A binder for this site on the Mor transcription activator domain-containing protein from Aurantiacibacter must reconcile two kinds of chemistry. Leucines, prolines and aromatic rings offer surface that can be shielded from water, but they lie beside charged side chains and exposed backbone, which need polar partners when covered. Here an antibody Fv is altered a few residues at a time to suit that mixture. The structures and binding effects described are all computed, and none has been measured.

The target sequence is: MATPNSFREIADVIGEDNAVRLIEALPTYRERSGRCWSERALLYVPKRISPDHHLAKILGQELADKLAEGFGGEMLKPANARIARRIVRDKLIRRRADDGGASIPDLSRAFHLTERQIRNILRRREVVGHQF

The starting antibody is: VH: EVKLEESGGGLVQPGGSMKLSCVASRFPFQFYDINWVRQSPEKGLEWVAQIDGIYDKYATHYAESVKGRFTISRDDSKSSVYLQMNNLRAEDTGIYYCTGDDLDNWGQGTLVTVSA VL: DIVMTQAAPSVPVTPGESVSISCRSSKSLQHGSSSGFLYWFLQRPGQSPQLLIYRASLRVSGVPDRFSGSGSGTAFTLRISRVEAEDVGVYYCMQVLEKPYTFGAGTKLELK

Co-folded model of the target and the binder:
């Protein structure tokens, strides 16, 4: 079953840092895919968000209202917090290499990854956002 | 879209007890805040209680007029919310509705009559 | 508690006319950039309340554009242009800024 990139859609509305923080606060569920299990976050976005609603408390009223405008009444299944943090981390690694000239050893130390892991991250481009 | 159905109303004497149920027909129920609102000719519409969804750890909220006498609870496996009403008074008489946090969906209501 | 006041208990109207229904709150309903956390409902005879307007001025999907809400702070108005027979019922305002949520006493719209 195709899974939409809900993290990018959420991050486009509220920003990456807020999207990660929100996803960390969400419950997860386990689903079976063949012989493996995976965890997914669940996010229900109400059509109308009162000031005392948890989304308003996490994001503030204005960002919560933007989610409701974009996704009101929808259940979203974004990448779990571990995956979301990895996406943001890898994007930052690529940016520092491309724009800042950081070496593979420097990135390995800064992000606590092996140089092989850093090379793998730099070799592959992450699909950024969901475009139609 | 969301369907809510109340049940459990009826005639009860002052001081008695009654339990109302609200059944929802839509997943994902555990994320919804659910309210009870009652209506009487004397007081009109009156918010009674709310139980929050899972993100706010199912916290409960009550109008002062029912605090200590009414208990709201939920069973997500049955997509149901309950209102346990104790020490009922004549002023508790009315039609009791359940409604979600978007206030867009209301059940049909269930009549509670508290009369000697 | 926030007291919601609808001064008119009823308003007679001829079909095709426009009417306004007023609602006042004992405390400002503003929060953040919103002009008011104020909802308008219609309850038709024998039916449950139906949400028409939220945030003082925003129409719920499917509600005809002849219904409009305005106002901010403590004073709010529901306007119904070109009233139709199906608009008959009782109109309630409700504040959702803070618990306990509270309603106005209602304004009955009657056709002449």
């Amino acid at each position: 079953m195709a899974t939409p990139n809900s993290f990018r859609e959420i991050a486009d509305v509220i920003g990456e840092d807020n999207a990660v923080r929100l996803i960390e606060a969400l419950p997860t569920y386990r689903e079976r895919s063949g012989r493996c299990w995976s965890e997914r976050a669940l996010l229900y976005v109400p059509k109308r968000i009162s000031p005392d609603h948890h989304l308003a408390k996490i994001l503030g009223q204005e960002l919560a209202d933007k989610l409701a405008e974009g996704f009101g009444g929808e259940m979203l299944k974004p990448a779990n917090a571990r995956i979301a943090r990895r996406i943001v981390r890898d994007k930052l690694i690529r940016r520092r290499a491309d724009d800042g000239g950081a070496s593979i050893p420097d990135l390995s130390r800064a992000f606590h990854l092996t140089e092989r892991q850093i090379r793998n991250i730099l070799r592959r481009r992450e699909v950024v956002g969901h475009q139609f | 879209e969301v369907k809510l159905e109340e049940s459990g109303g009826g005639l009860v004497q002052p001081g008695g007890s009654m339990k109302l149920s609200c059944v929802a027909s839509r997943f994902p129920f555990q994320f919804y805040d659910i309210n009870w609102v009652r209506q009487s000719p004397e007081k009109g519409l009156e918010w009674v209680a709310q139980i929050d969804g899972i993100y706010d750890k199912y916290a409960t909220h009550y109008a002062e007029s029912v605090k200590g006498r009414f208990t709201i609870s939920r069973d997500d496996s049955k997509s149901s919310v309950y209102l346990q009403m104790n020490n009922l008074r004549a002023e508790d008489t009315g039609i009791y509705y359940c409604t979600g946090d978007d206030l867009d969906n209301w059940g049909q209501g269930t009549l509670v009559t508290v009369s000697a | 508690d926030i007291v919601m006041t609808q001064a008119a208990p009823s308003v007679p109207v001829t079909p095709g006319e426009s009417v306004s229904i007023s609602c006042r709150s004992s405390k400002s309903l503003q929060h953040g950039s919103s002009s008011g956390f104020l909802y308008w409902f219609l309850q038709r005879p024998g039916q449950s309340p139906q949400l028409l307007i939220y945030r003082a001025s925003l129409r719920v999907s499917g509600v005809p554009d002849r219904f409009s809400g305005s106002g901010s702070g403590t004073a709010f108005t529901l306007r119904i242009s070109r009233v139709e027979a199906e608009d008959v019922g009782v109109y309630y305002c409700m504040q959702v800024l803070e618990k306990p949520y509270t309603f106005g006493a209602g304004t009955k719209l009657e056709l002449k």

Numbering runs sequentially along each chain, without antibody conventions. Antibody residues are marked heavy or light, and each variant is compared with the parent, the best design up to that point.

The first variant combines heavy P to Q at position 28, heavy Y to D at position 55 and light H to Y at position 31. Predicted binding is essentially unchanged, so the parent stays. Heavy Q28 still meets target M75, and light Y31 covers target P51 and Q61 as histidine does. Heavy D55 keeps the tyrosine's contact with target H54 but loses L26, P27 and a hydrogen bond to the L42 backbone, apparently at little net cost.

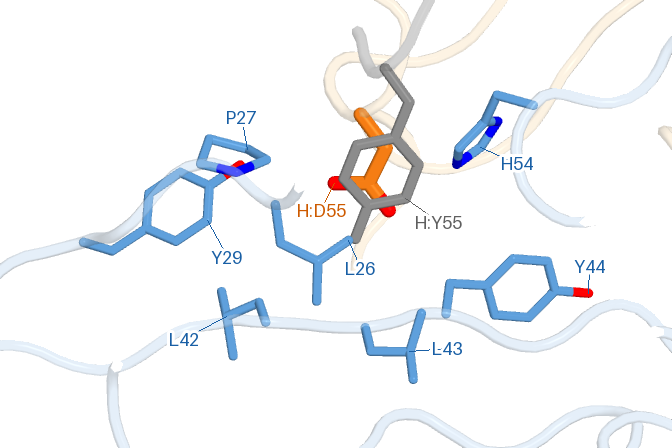
Heavy Y to D at position 55 near target L26, P27, L42 and H54, with the old side chain gray, the new one orange and target residues blue. These views use one predicted model apiece and draw its polar contacts as dashes; the description keeps to bonds found in a majority of the models.

Heavy Y to D at position 55 and light H to Y at position 31 return, now with heavy D to F at position 56. This set is predicted to strengthen binding and becomes the parent. In CDR-H2, the starting heavy D56 touches target H54 and pairs with target K57, whereas phenylalanine lies against L26, H54 and L55. Heavy D55 now hydrogen-bonds to target Y29, and heavy D52 to target H54. Comparison with the first variant points to the new ring covering leucine surface, although heavy position 28 also differs.

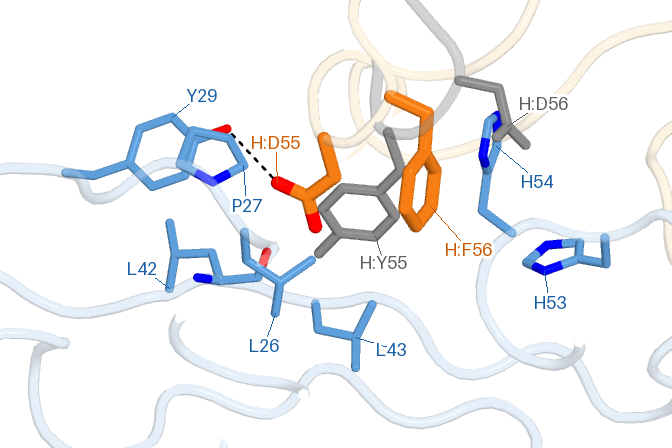
Heavy Y to D at position 55 and D to F at position 56, with target L26, Y29 and H54.

The next variant has heavy R to Q at position 26, D to E at position 33 and F to V at position 56, plus light R to D at position 55. It is predicted to weaken binding greatly. No reliable bound arrangement emerges, leaving only the parent's contacts as a guide. Valine may be too short for the leucine patch, and light D55 would put like charges where arginine pairs with target D65.

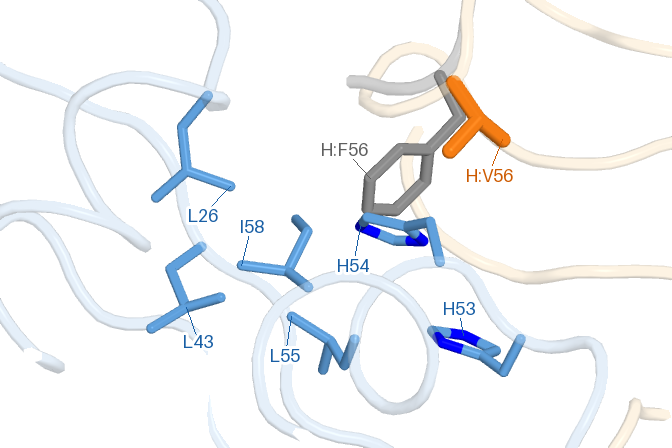
Heavy F to V at position 56, with target L26, H54 and L55.

Heavy F to V at position 56 is also tried with light F to M at position 37 and V to L at position 96. Again the predicted harm is large, and the complex cannot be modelled with confidence. The shared valine is a suspect, but light position 37 also gives up a flat ring against target P51 and Q61.

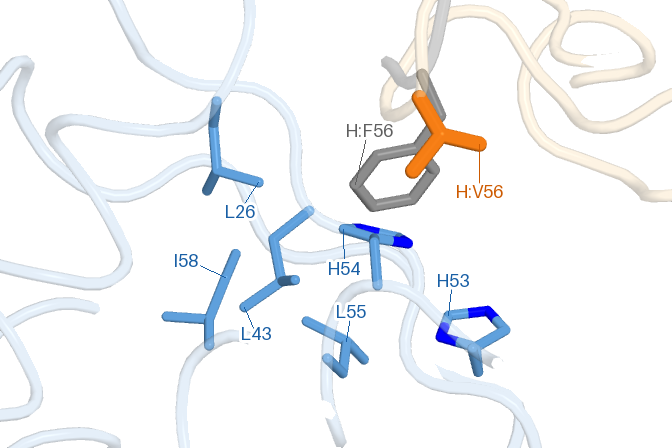
Heavy F to V at position 56 beside target L26, L43 and I58.

Heavy Y to F at position 32, F to W at position 56 and K to G at position 57 are joined by light S to N at position 33. Together they are predicted to be helpful, and all pass into the new parent. Heavy W56 retains target L26, H54 and L55 and extends to L43, H53 and I58. Heavy F32 stays on target Y44, heavy G57 makes no lasting contact, and light N33 only grazes target E62. The broader indole ring is the likeliest source of the gain, though it is not tested alone.

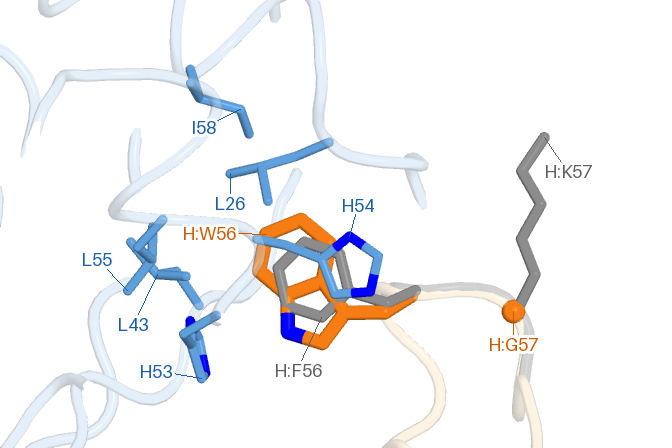
Heavy F to W at position 56 and K to G at position 57, with target L26, L43, H53, H54, L55 and I58.

With heavy P to G at position 28, D to E at position 55 and W to D at position 56, predicted binding weakens sharply. Heavy D56 keeps only target H54, and heavy G28 scarcely reaches target M75. Heavy E55 exchanges the hydrogen bond to target Y29 for bonds to H54 and the Y44 backbone. These polar gains apparently cannot repay the lost nonpolar contact.

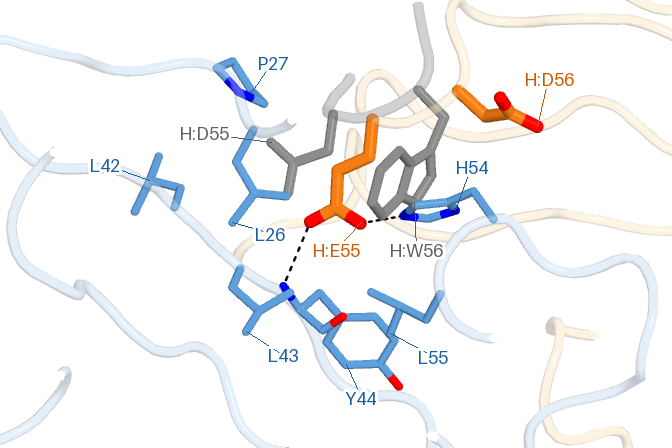
Heavy D to E at position 55 and W to D at position 56, with target L26, Y44, H54 and L55.

Another variant pairs heavy D to N at position 104 with light Y to W at position 39, Y to F at position 54 and Y to F at position 101. The combination is predicted to be very harmful and yields no dependable model of the complex. The replacements look conservative, yet asparagine lacks the charge with which heavy D104 engages target K47 and R48. Phenylalanine likewise lacks the hydroxyl of light Y101, a residue that hydrogen-bonds to target S50 and D52.

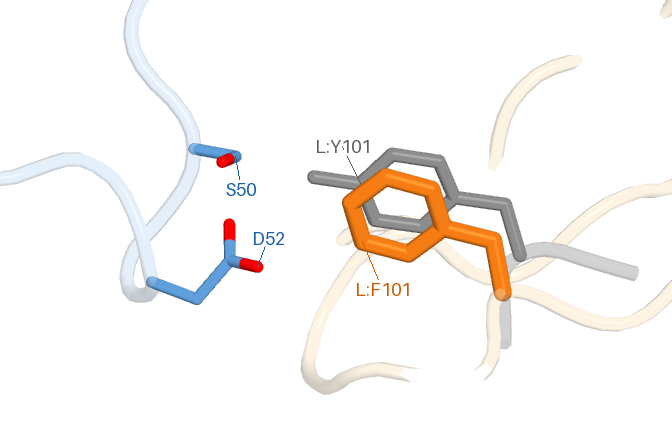
Light Y to F at position 101, with target S50 and D52.

Heavy W to D at position 56 recurs alongside light Y to H at position 31, S to G at position 35 and E to Q at position 98. Much weaker binding is predicted. Heavy D56 hydrogen-bonds to target H54 but abandons the leucines and I58, while light H31 keeps target P51 and loses Q61. The other replaced residues have little contact to lose. A small charged group again seems a poor substitute for the indole.

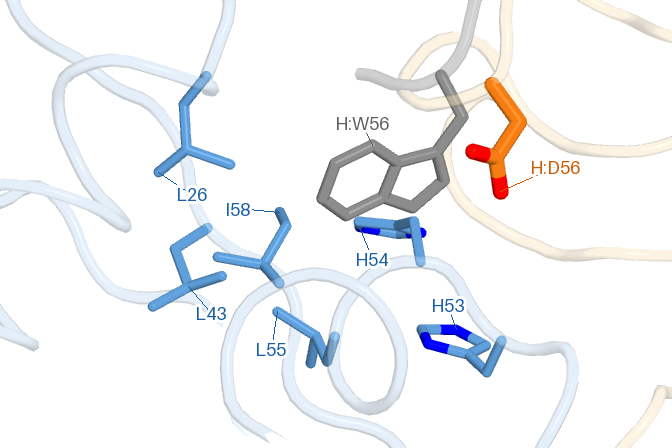
Heavy W to D at position 56, with target L26, H54, L55 and I58.

Heavy R to L at position 26 and D to S at position 52, with light Y to R at position 31, are predicted to weaken binding severely. The binding geometry becomes uncertain. In the parent, heavy D52 hydrogen-bonds to target H54 and light Y31 presents a ring to target P51. A short serine and a flexible arginine may reproduce neither interaction.

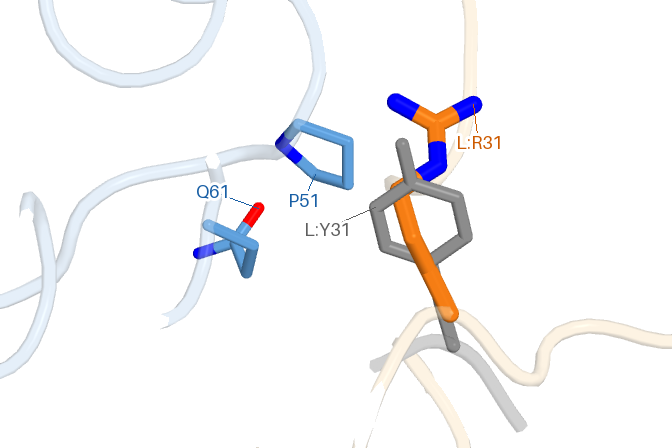
Light Y to R at position 31, with target P51 and Q61.

A further variant carries heavy F to N at position 31, D to K at position 33 and D to G at position 55, with light N to D at position 33. The predicted loss of binding is large. Heavy N31 keeps target L42 and M75 but trades Y29 for Y44, and heavy G55 cannot hydrogen-bond to Y29 as aspartate does. Heavy K33 gains contact with target H53, which apparently does not offset the loosening around Y29 or the loss of light CDR-L3 hydrogen bonds to target S50 and D52.

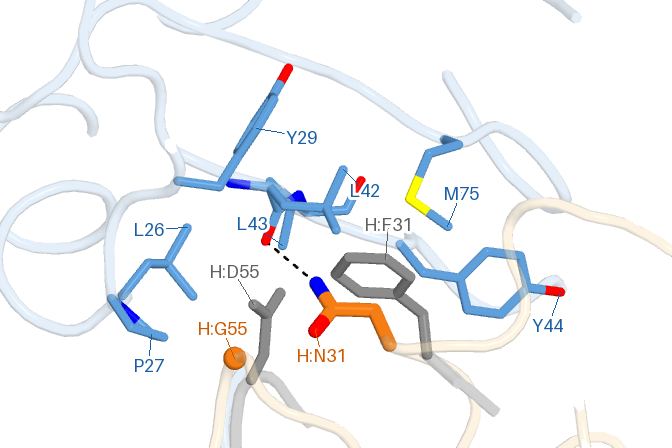
Heavy F to N at position 31 and D to G at position 55, with target Y29, L42, Y44 and M75.

Heavy R to K at position 26 accompanies light R to N at position 55 and L to K at position 97. This variant is predicted to weaken binding greatly. Heavy position 26 and light position 97 make little or no contact before or after. Light R55, however, bonds to the target I49 backbone and forms a salt bridge with target D65, and the shorter, neutral asparagine does neither. That loss is the most plausible cause.

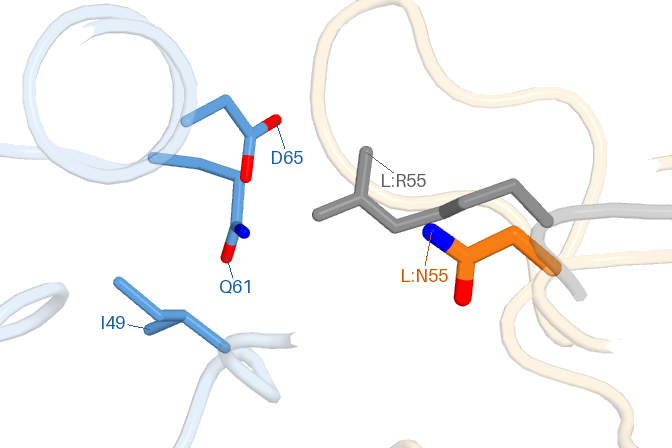
Light R to N at position 55, with target I49 and D65.

Heavy D to Q at position 55, light R to S at position 55 and light L to N at position 97 are together predicted to be very harmful. Serine also leaves target I49 and D65 without their light-chain partner. Heavy Q55 bonds to the target Y44 backbone instead of Y29, and heavy W56 slips off target L43, so both chains may share the damage.

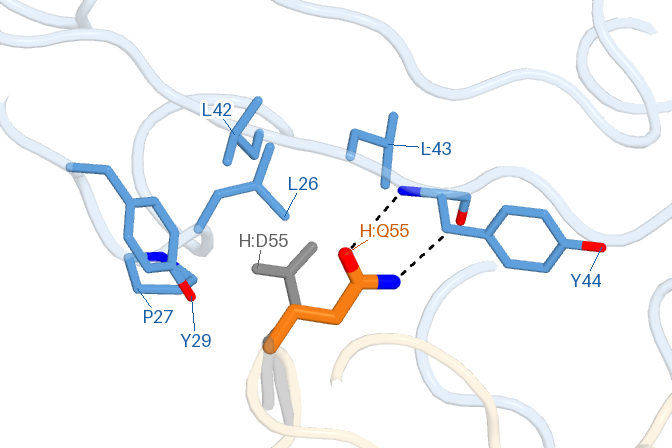
Heavy D to Q at position 55, with target P27, Y29, L43 and Y44.

In the heavy chain, F to E at position 31, F to I at position 32, D to G at position 52 and I to A at position 54 are combined. They are predicted to weaken binding. Heavy G52 loses the hydrogen bond to target H54, and heavy A54 largely withdraws from target Y29. Heavy E31 bonds to Y29 as heavy D55 lets go, and heavy I32 still meets target Y44, which may limit the harm.

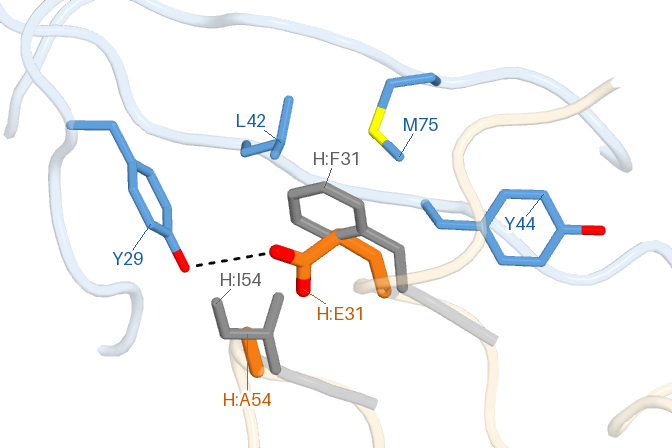
Heavy F to E at position 31 and I to A at position 54, with target Y29, L42 and M75.

For heavy F to Q at position 32 with light R to H at position 55 and Y to K at position 101, the prediction is far weaker binding. Heavy Q32 adds a hydrogen bond to target Y44, but light H55 only brushes target I49 and D65. Light K101 loses the tyrosine's hold on target S50 and D52, even though its charge complements D52. Opposite charge seems to be of little use without suitable geometry.

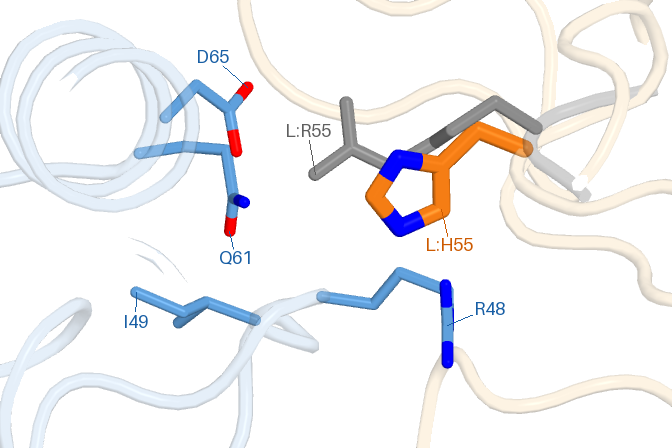
Light R to H at position 55, with target I49 and D65.

Heavy D to Y at position 52, D to S at position 101 and D to R at position 102 come with light Y to S at position 31. They are predicted to do great harm, and no convincing bound structure results. In the parent's CDR-H3, heavy D101 rests against target P46 and heavy D102 makes a backbone hydrogen bond with target R48. Arginine here could be repelled by target K47 and R48, though the replacements facing target H54 and P51 may matter as much.

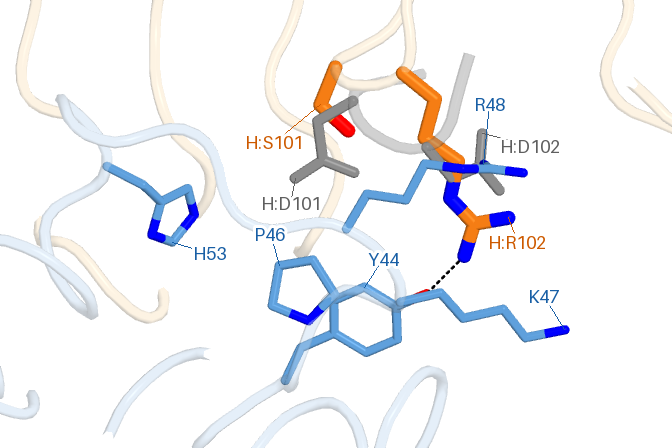
Heavy D to R at position 102 and D to S at position 101, with target P46, K47 and R48.

Heavy D to S at position 52, I to V at position 54 and W to F at position 56, plus light S to G at position 35, are predicted to weaken binding greatly. Heavy S52 no longer bonds to target H54, heavy V54 leaves target Y29, and heavy F56 misses target L43 and H53. Phenylalanine serves in an earlier parent, so the size of the loss probably reflects several neighbouring side chains shrinking at once.

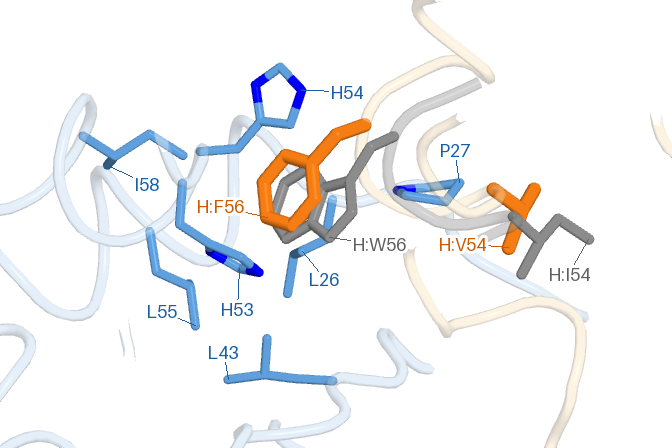
Heavy W to F at position 56 and I to V at position 54, with target L26, P27, L43 and H53.

Heavy D to S at position 52 also appears with heavy D to N at position 55 and light E to Q at position 98. The set is predicted to be harmful. The bond to target H54 disappears, and heavy N55 turns from target Y29 to the backbone of L42 and Y44. Heavy F31 and I54 lose Y29 too, suggesting that the aspartates help position the surrounding side chains.

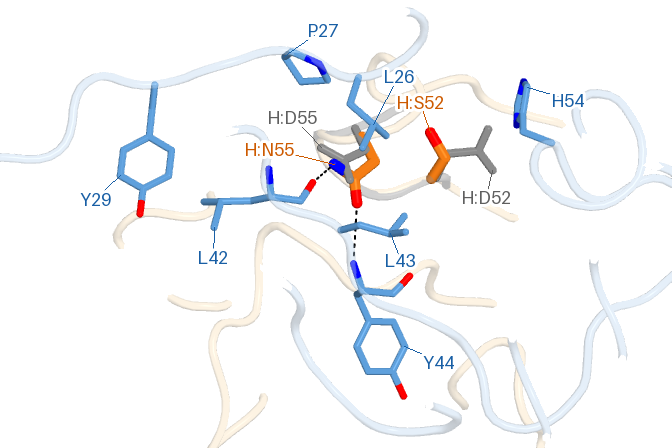
Heavy D to N at position 55 and D to S at position 52, with target Y29, L42, Y44 and H54.

The best design overall is the parent that introduces heavy W56. It differs from the start by heavy F32, D55, W56 and G57 and light Y31 and N33. It is predicted to bind far more strongly than the starting antibody, with moderate confidence in the modelled interface.

Its sequence is: VH: EVKLEESGGGLVQPGGSMKLSCVASRFPFQFFDINWVRQSPEKGLEWVAQIDGIDWGYATHYAESVKGRFTISRDDSKSSVYLQMNNLRAEDTGIYYCTGDDLDNWGQGTLVTVSA VL: DIVMTQAAPSVPVTPGESVSISCRSSKSLQYGNSSGFLYWFLQRPGQSPQLLIYRASLRVSGVPDRFSGSGSGTAFTLRISRVEAEDVGVYYCMQVLEKPYTFGAGTKLELK

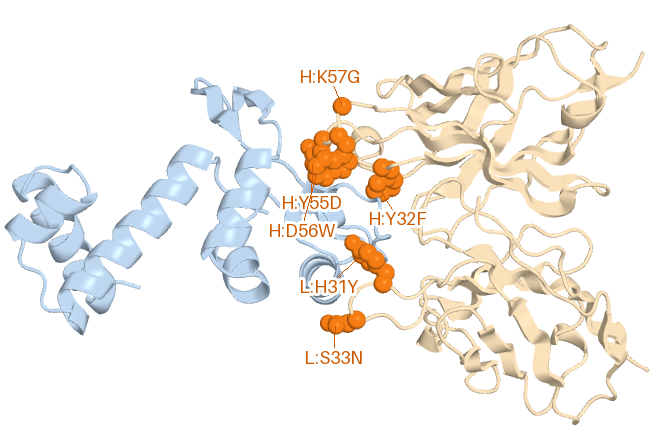
The whole final complex, with the target pale blue, the antibody pale orange and side chains that differ from the start as orange spheres.

The predictions favor a large aromatic residue at heavy position 56, preferably tryptophan, against target L26, L43, H54, L55 and I58. Around it they favor heavy D52 and D55 as hydrogen-bond partners for target H54 and Y29, with nonpolar heavy F31 and I54 covering Y29. Target P51 and Q61 suit rings at light positions 31 and 37. The polar part of the site calls for heavy D104 opposite target K47 and R48, light R55 reaching target I49 and D65, and light K99 and Y101 at target D52. Because the replacements come in groups, each preference remains an inference. The predictions argue most consistently against small or acidic residues at heavy position 56, shorter substitutes for light R55, and the removal of heavy D52.